# Fitting a nanobody to a helical surface of DsrE

The nanobody in these problems covers two helical stretches of the sulfur reduction protein DsrE from Arenibacter, a surface where leucine, alanine and methionine lie among glutamates and lysines. All structures and binding changes here are computed, not measured.

Target sequence: MKTTFLRTSILILTFILGGTINAQEKKTNHYAVMTTKIQQLKPITLASASLLEEDGDLFGSFETIIYGKEVTSLTDKKLMEPYLKMAKEAKVTLVVCKMALNKFQVSEKDIPKEFKVVPNAFTYYLQLQKKGVMGLSL

Starting nanobody: EVQLVESGGGQVETGGSLRLSCQASGSVSSILVLAWFRQRPGKEREFVATIFIVLGYPTYGSSVKGRFTISRDNAKSTVYLQMNSLKPEDTAVYYCYARLDDGKSWGQGTQVTVSS

Structure prediction before any mutation:
């Protein structure tokens, strides 16, 4: 059954004679959005900015997952520069599908280093949802 | 490596207006977010307004929404806070704030006093 939780700067878990322990970190919110289109990056990033404001200290993470043929656009440094800065502004983690990079013959060395590369965008997205991440697929 | 200098504070009557300025210098290209915070007498520093530089998205604290407007001048590396319909509760030291690629910077603050 539920035990008593103690909110402190120090996370402490205690149990006495089957009794009460309580220390609790804040519960944070986690988000993910999948897209195949580079032009959607700005409105997706604006959503993260809104959630960052709304959540305050409860903001945990926001991941934007790119797959499909427009991964070829990630090699265009001039095109990507504003999107990379927007992502930093709104605390967005940019993620790209390795399968898409391979299919369209894009080397990981030729895309911005800020991108987290995952083997399969669909698997990754579902794994996040199993962990309680709130997701949208566009 | 980013310095922020506020100006435009002063004394004004209830219902009046003031415009605060914050000029950034140094490594200004590293700035991601510019914001205004304030510290009212006896209170902790509180959020007033933010603008995301590339996104251009402004946000406001609930107590100032509809009365204050944040804006900026790209050419002068300056952010503004237009404060309208001022109330005695708006009396505070107003601070400019920047979030950078890997750090943050605060201005020295400018006093705003709203008399009844």

Residues are numbered sequentially along each chain, not by an antibody scheme. At the start, the binder's CDR2 loop lays Phe52, Val54, Leu55, Tyr57 and Thr59 against the helices, while its backbone hydrogen-bonds to target Glu89. Leu32 in CDR1, with Arg99 and Asp101 in CDR3, covers target Lys88 and Glu89. Each variant makes one swap in the incumbent, the best design so far.

## 1. T59D

Does T59D improve the binder's affinity for the target?

Result: No, predicted affinity drops. Binder Thr59 rests against target Glu53, whereas the aspartate variant yields no reliable bound structure. Repulsion between neighboring carboxylates is a plausible cause, though there are no new contacts to inspect. Thr59 stays.

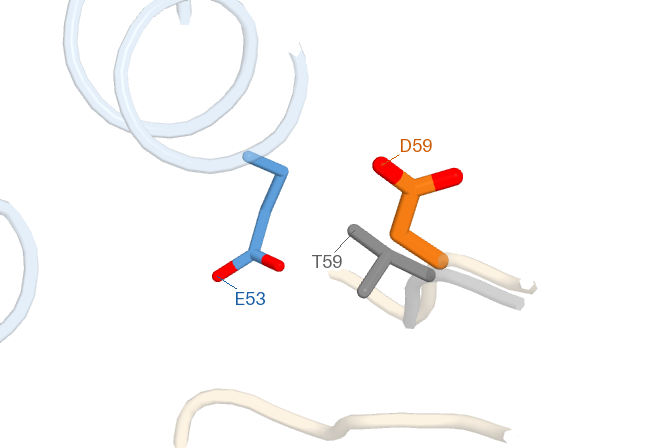
The T59D swap, with the old side chain in gray, the new one in orange and target Glu53 in blue. The close-ups each come from a single predicted structure, whose polar contacts are dashed; the description keeps to bonds found in a majority of the models.

## 2. P58I

Where does the P58I variant land relative to the incumbent?

Result: Above it in predicted binding. Neither proline nor isoleucine at this CDR2 position makes lasting contact with the target. Nearby, however, binder Phe52 gains packing against target Ala90, and binder Tyr57 against target Ser50. Removing proline's backbone constraint may let these neighbors settle differently. P58I is carried forward.

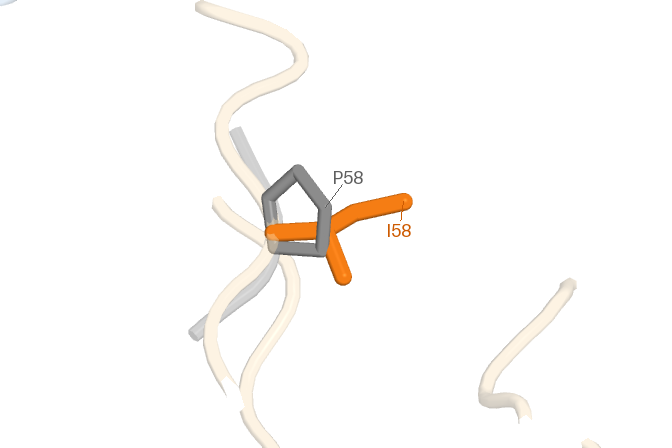
The P58I swap, with no target residue near enough to be drawn.

## 3. T50R

Does T50R affect how the binder binds the target?

Result: It seems to: modelled binding improves. Thr50 in CDR2 only grazes target Glu53, while arginine lies against it and forms a salt bridge. The added reach and complementary charge probably outweigh the loss of contact between binder Phe52 and target Ala90. T50R joins P58I in the incumbent.

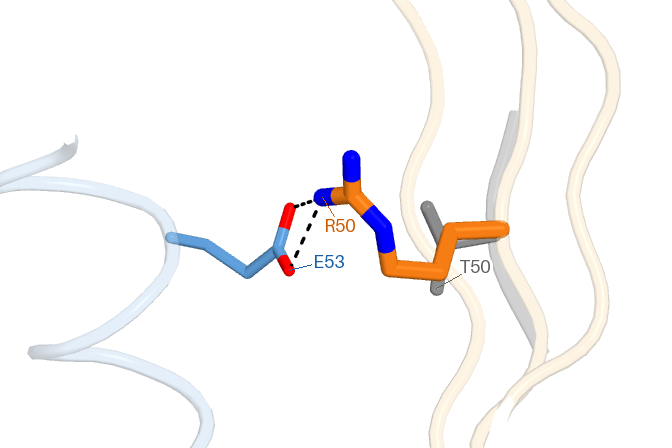
The T50R swap beside target Glu53.

## 4. R99K

What is the expected effect of R99K on binding?

Result: It is expected to diminish binding. Arg99 in CDR3 hydrogen-bonds to the backbone of target Glu89 and leans on target Lys91, despite their like charges. Lysine loses both interactions but keeps the positive charge near Lys91. Binder Arg50 and Phe52 also lose their packing with target Glu53. Arginine's longer reach and flat, hydrogen-bonding tip apparently offer something that charge alone cannot. Arg99 stays.

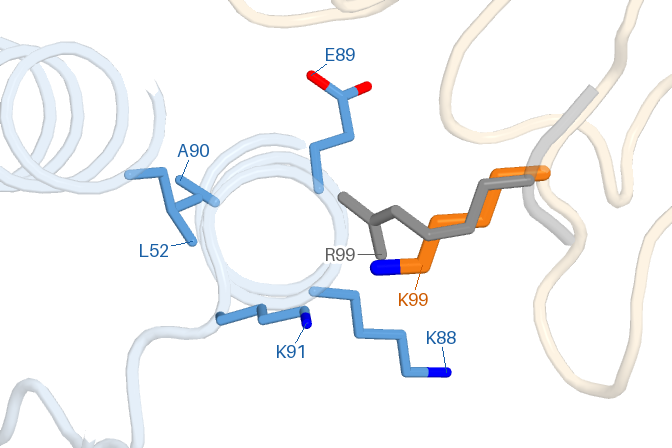
The R99K swap with target Leu52, Lys88, Glu89, Ala90 and Lys91.

## 5. T59D

With P58I and T50R now in place, is binding preserved, improved or reduced following T59D?

Result: Reduced, according to the prediction. In this incumbent, Thr59 both touches and hydrogen-bonds to target Glu53. Aspartate still touches it, but trades the hydrogen bond for a close approach of negative charges. Binder Arg50 and Phe52 also stop packing against that glutamate. This supports the repulsion suggested for the first variant, and the swap is dropped.

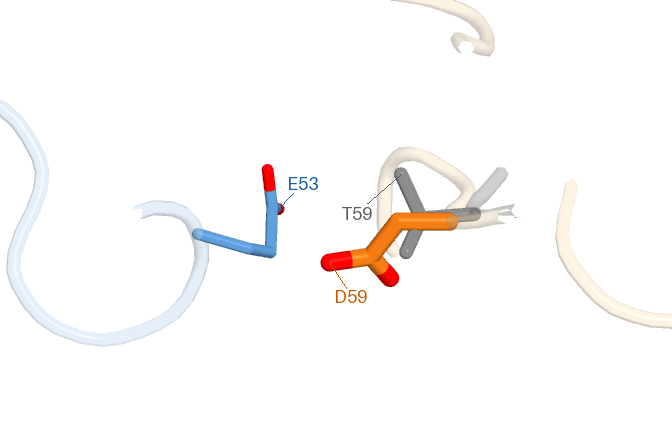
The T59D swap next to target Glu53.

## 6. L32Y

Does L32Y raise the nanobody's affinity for DsrE?

Result: No, predicted affinity drops sharply. Leu32 in CDR1 sits against target Lys88 and Glu89. Tyrosine touches both and adds target Lys85, while binder Arg99 loses its packing with target Lys91. These contacts hardly explain so large a fall; perhaps a rigid ring fits the space less comfortably than leucine. Leu32 stays.

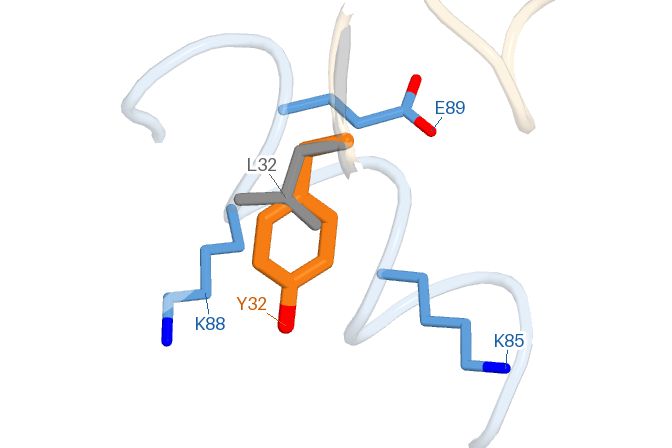
The L32Y swap with target Lys85, Lys88 and Glu89, the old binder overlaid on the new pose.

## 7. F52Y

Where does F52Y place the design relative to the incumbent?

Result: Above it in computed binding. Phe52 in CDR2 contacts target Ala49, Leu52, Glu53 and Glu89. Tyrosine gives up target Leu52 but keeps the others and adds a hydrogen bond to Glu53. The likely benefit is that the ring still spans both helices while its new hydroxyl finds a carboxylate partner. F52Y is carried forward with P58I/T50R.

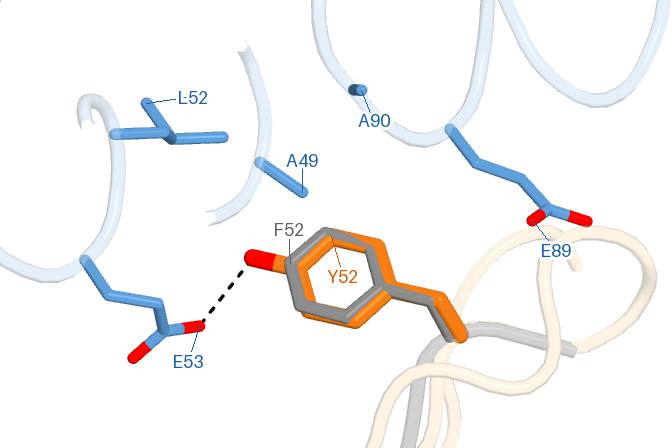
The F52Y swap among target Ala49, Leu52, Glu53, Glu89 and Ala90.

## 8. L55W

Does L55W make a difference to binding?

Result: It seems to: predicted binding weakens greatly. Leu55 in CDR2 nestles against target Thr45, Leu46 and Met86, and its backbone hydrogen-bonds to target Glu89. With tryptophan, the binder cannot be placed on the target with confidence. One reasonable inference is that this largely nonpolar patch accommodates leucine but has no room for an indole. The incumbent stands.

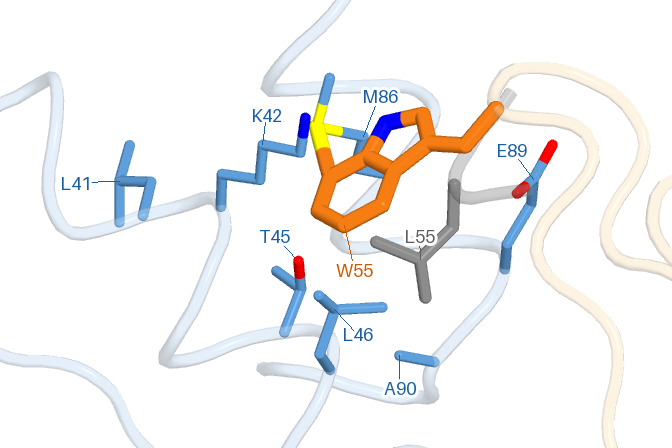
The L55W swap with nearby target residues, including Thr45, Leu46, Met86 and Glu89.

## 9. Y52G

What should Y52G be expected to do to binding?

Result: It is expected to diminish binding severely. Binder Tyr52 packs against target Ala49, Glu53 and Glu89 and hydrogen-bonds to Glu53; glycine merely brushes Glu89. Binder Val54 also loses packing with target Pro82 and Glu89, although binder Leu55 gains some with Glu89. Removing the ring probably leaves a gap and unsettles the surrounding loop. Tyr52 stays.

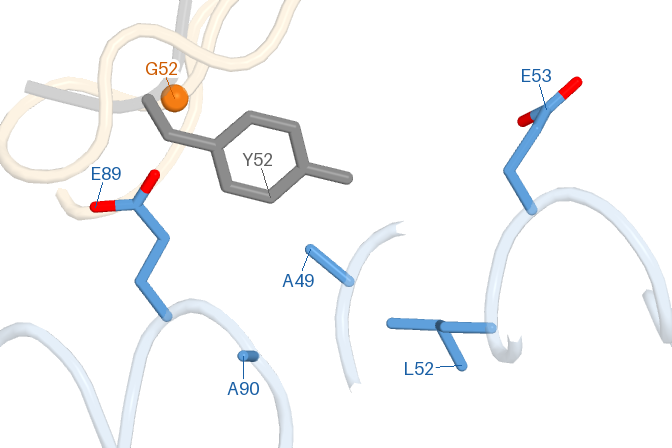
The Y52G swap among target Ala49, Leu52, Glu53, Glu89 and Ala90.

## 10. Y57E

Is binding preserved, improved or reduced following Y57E?

Result: Reduced, in the model. Tyr57 in CDR2 covers target Leu46, Ala49 and Ser50, while glutamate retains only Leu46. A flexible, charged side chain seems a poor substitute for a broad ring on this uncharged stretch of helix. The swap is set aside.

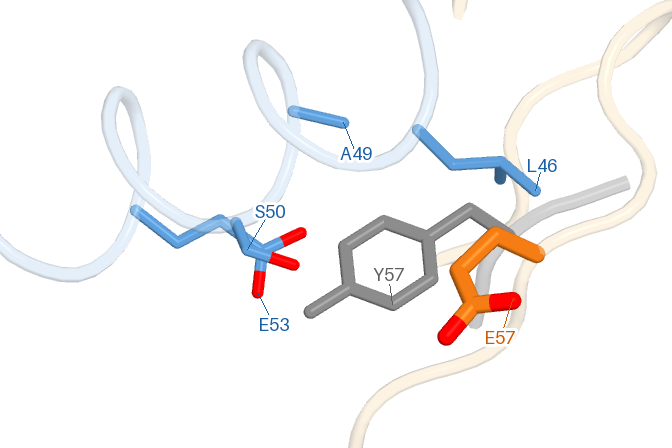
The Y57E swap with target Leu46, Ala49, Ser50 and Glu53.

## 11. Y52T

Does Y52T improve affinity for the target?

Result: No, computed affinity drops steeply. Of binder Tyr52's partners, threonine keeps only target Glu89, losing Ala49 and Glu53. Binder Arg50 also loses its packing and salt bridge with target Glu53, and a new hydrogen bond from binder Tyr57 to that glutamate evidently does not compensate. Together with the glycine variant, this suggests that the position needs a side chain large enough to reach both helices. Tyr52 remains.

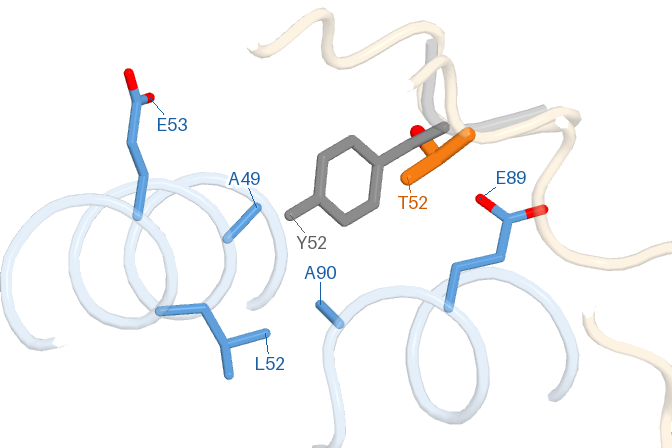
The Y52T swap among target Ala49, Leu52, Glu53, Glu89 and Ala90.

## 12. T59V

Where does the T59V variant stand against the incumbent?

Result: Above it in predicted binding. Binder Thr59 touches and hydrogen-bonds to target Glu53, and the similarly shaped valine keeps only the packing. The contacts alone do not explain the gain. Possibly, with binder Arg50 and Tyr52 already supplying polar partners for that glutamate, a neutral, snug fit matters more here than another hydroxyl. T59V enters the incumbent.

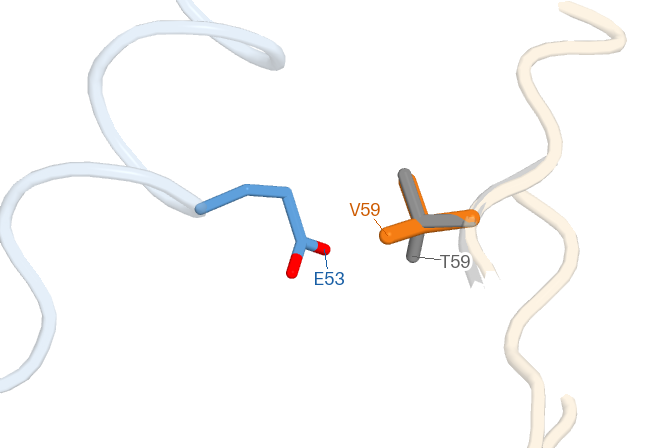
The T59V swap beside target Glu53.

## 13. Y57S

Does Y57S change how well the nanobody binds?

Result: It seems to: modelled binding weakens. Where binder Tyr57 lies across target Leu46, Ala49 and Ser50, serine scarcely reaches Leu46. Binder Arg99 no longer has its charge close to target Lys91, but any relief appears insufficient. Since neutral serine and charged glutamate both fall short, lost ring packing is the likely common cause. Tyr57 stays.

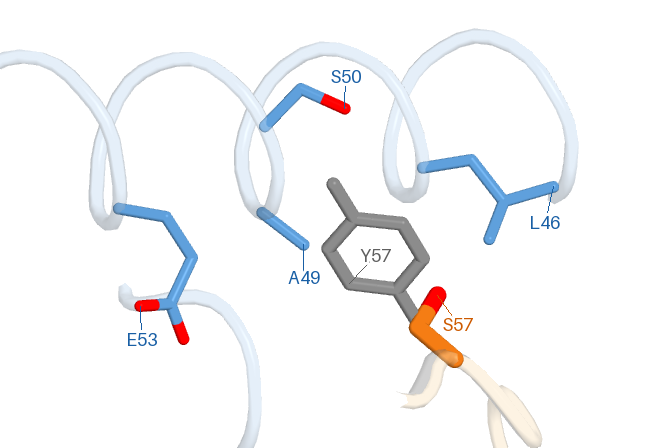
The Y57S swap with target Leu46, Ala49, Ser50 and Glu53.

## 14. L32W

What effect on binding is expected from L32W?

Result: It is expected to diminish binding greatly. In the current incumbent, Leu32 contacts target Lys85, Lys88 and Glu89. Tryptophan loses Lys85, as does the backbone hydrogen bond from binder Ser29, and binder Val54 loses target Pro82. As with tyrosine, the aromatic bulk may disturb how the neighboring residues sit. Leu32 is retained.

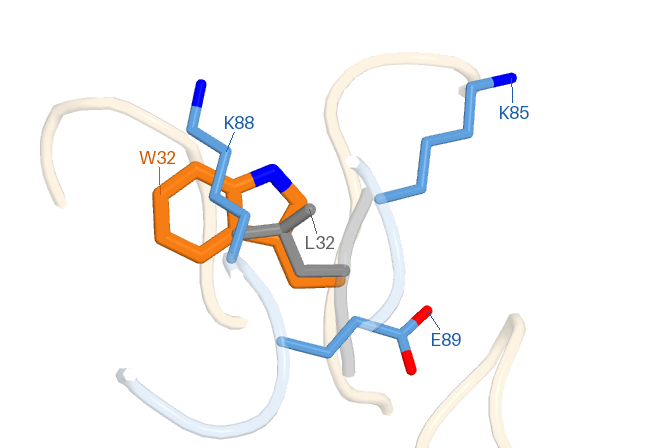
The L32W swap with target Lys85, Lys88 and Glu89.

## 15. R99L

Following R99L, is binding preserved, improved or reduced?

Result: Reduced, as computed. Leucine removes the like-charge pairing of binder Arg99 with target Lys91, but also forfeits the hydrogen bond to the backbone of target Glu89 and finds no stable contact of its own. Binder Leu32 loses target Lys85 as well. Both swaps at position 99 suggest that arginine's hydrogen bond is worth the nearby positive charge. The incumbent is unchanged.

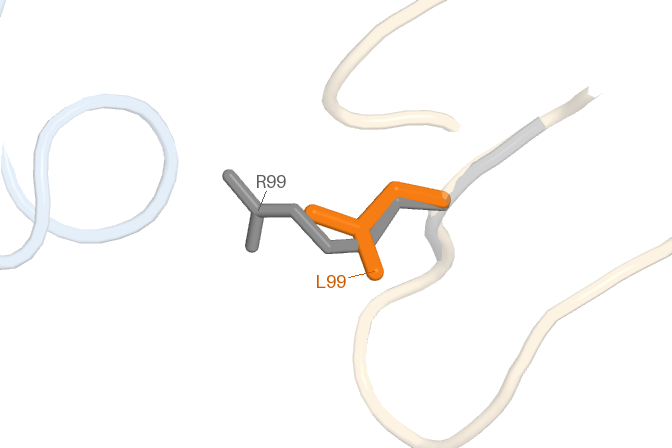
The R99L swap, with the old binder overlaid on the new pose and no target residue near enough to be drawn.

## What this target wants

The best design carries T50R/F52Y/P58I/T59V, all in CDR2. It is predicted to bind far better than the start, with a confidently modelled interface.

Final nanobody: EVQLVESGGGQVETGGSLRLSCQASGSVSSILVLAWFRQRPGKEREFVARIYIVLGYIVYGSSVKGRFTISRDNAKSTVYLQMNSLKPEDTAVYYCYARLDDGKSWGQGTQVTVSS

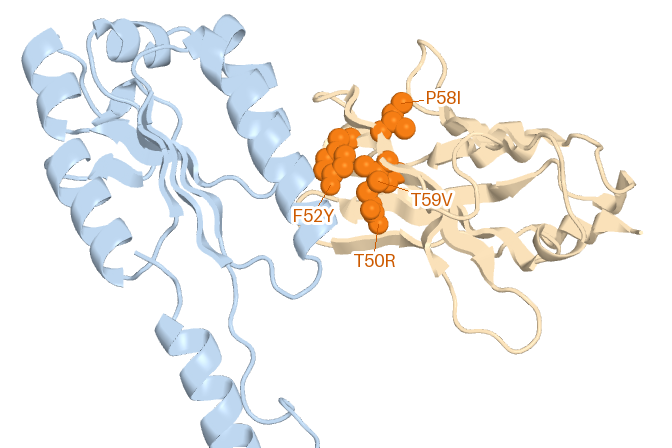
The whole final complex, with the target in pale blue, the binder in pale orange and the side chains that differ from the start as orange spheres.

The predictions favor a binder organized around two target glutamates. Target Glu89 takes backbone hydrogen bonds from binder Ile53, Val54 and Leu55, while its own backbone accepts one from binder Arg99. Target Glu53 is best served by a long positive side chain at binder position 50, a hydroxyl-bearing ring at 52 and a compact nonpolar valine at 59.

Around these, the predictions favor binder Tyr57 spread over the uncharged helix surface, leucines at 32 and 55, and isoleucine over proline at 58, apparently for an indirect benefit. The final interface also has backbone hydrogen bonds from binder Ser29 and Ile31 to target Lys85, and a salt bridge from binder Asp101 to target Lys88, though no swap tests those positions.

For predicted binding, the binder changes to avoid are aspartate at 59, large aromatics at 32 or 55, loss of the ring at 52 or 57, and lysine or leucine in place of Arg99.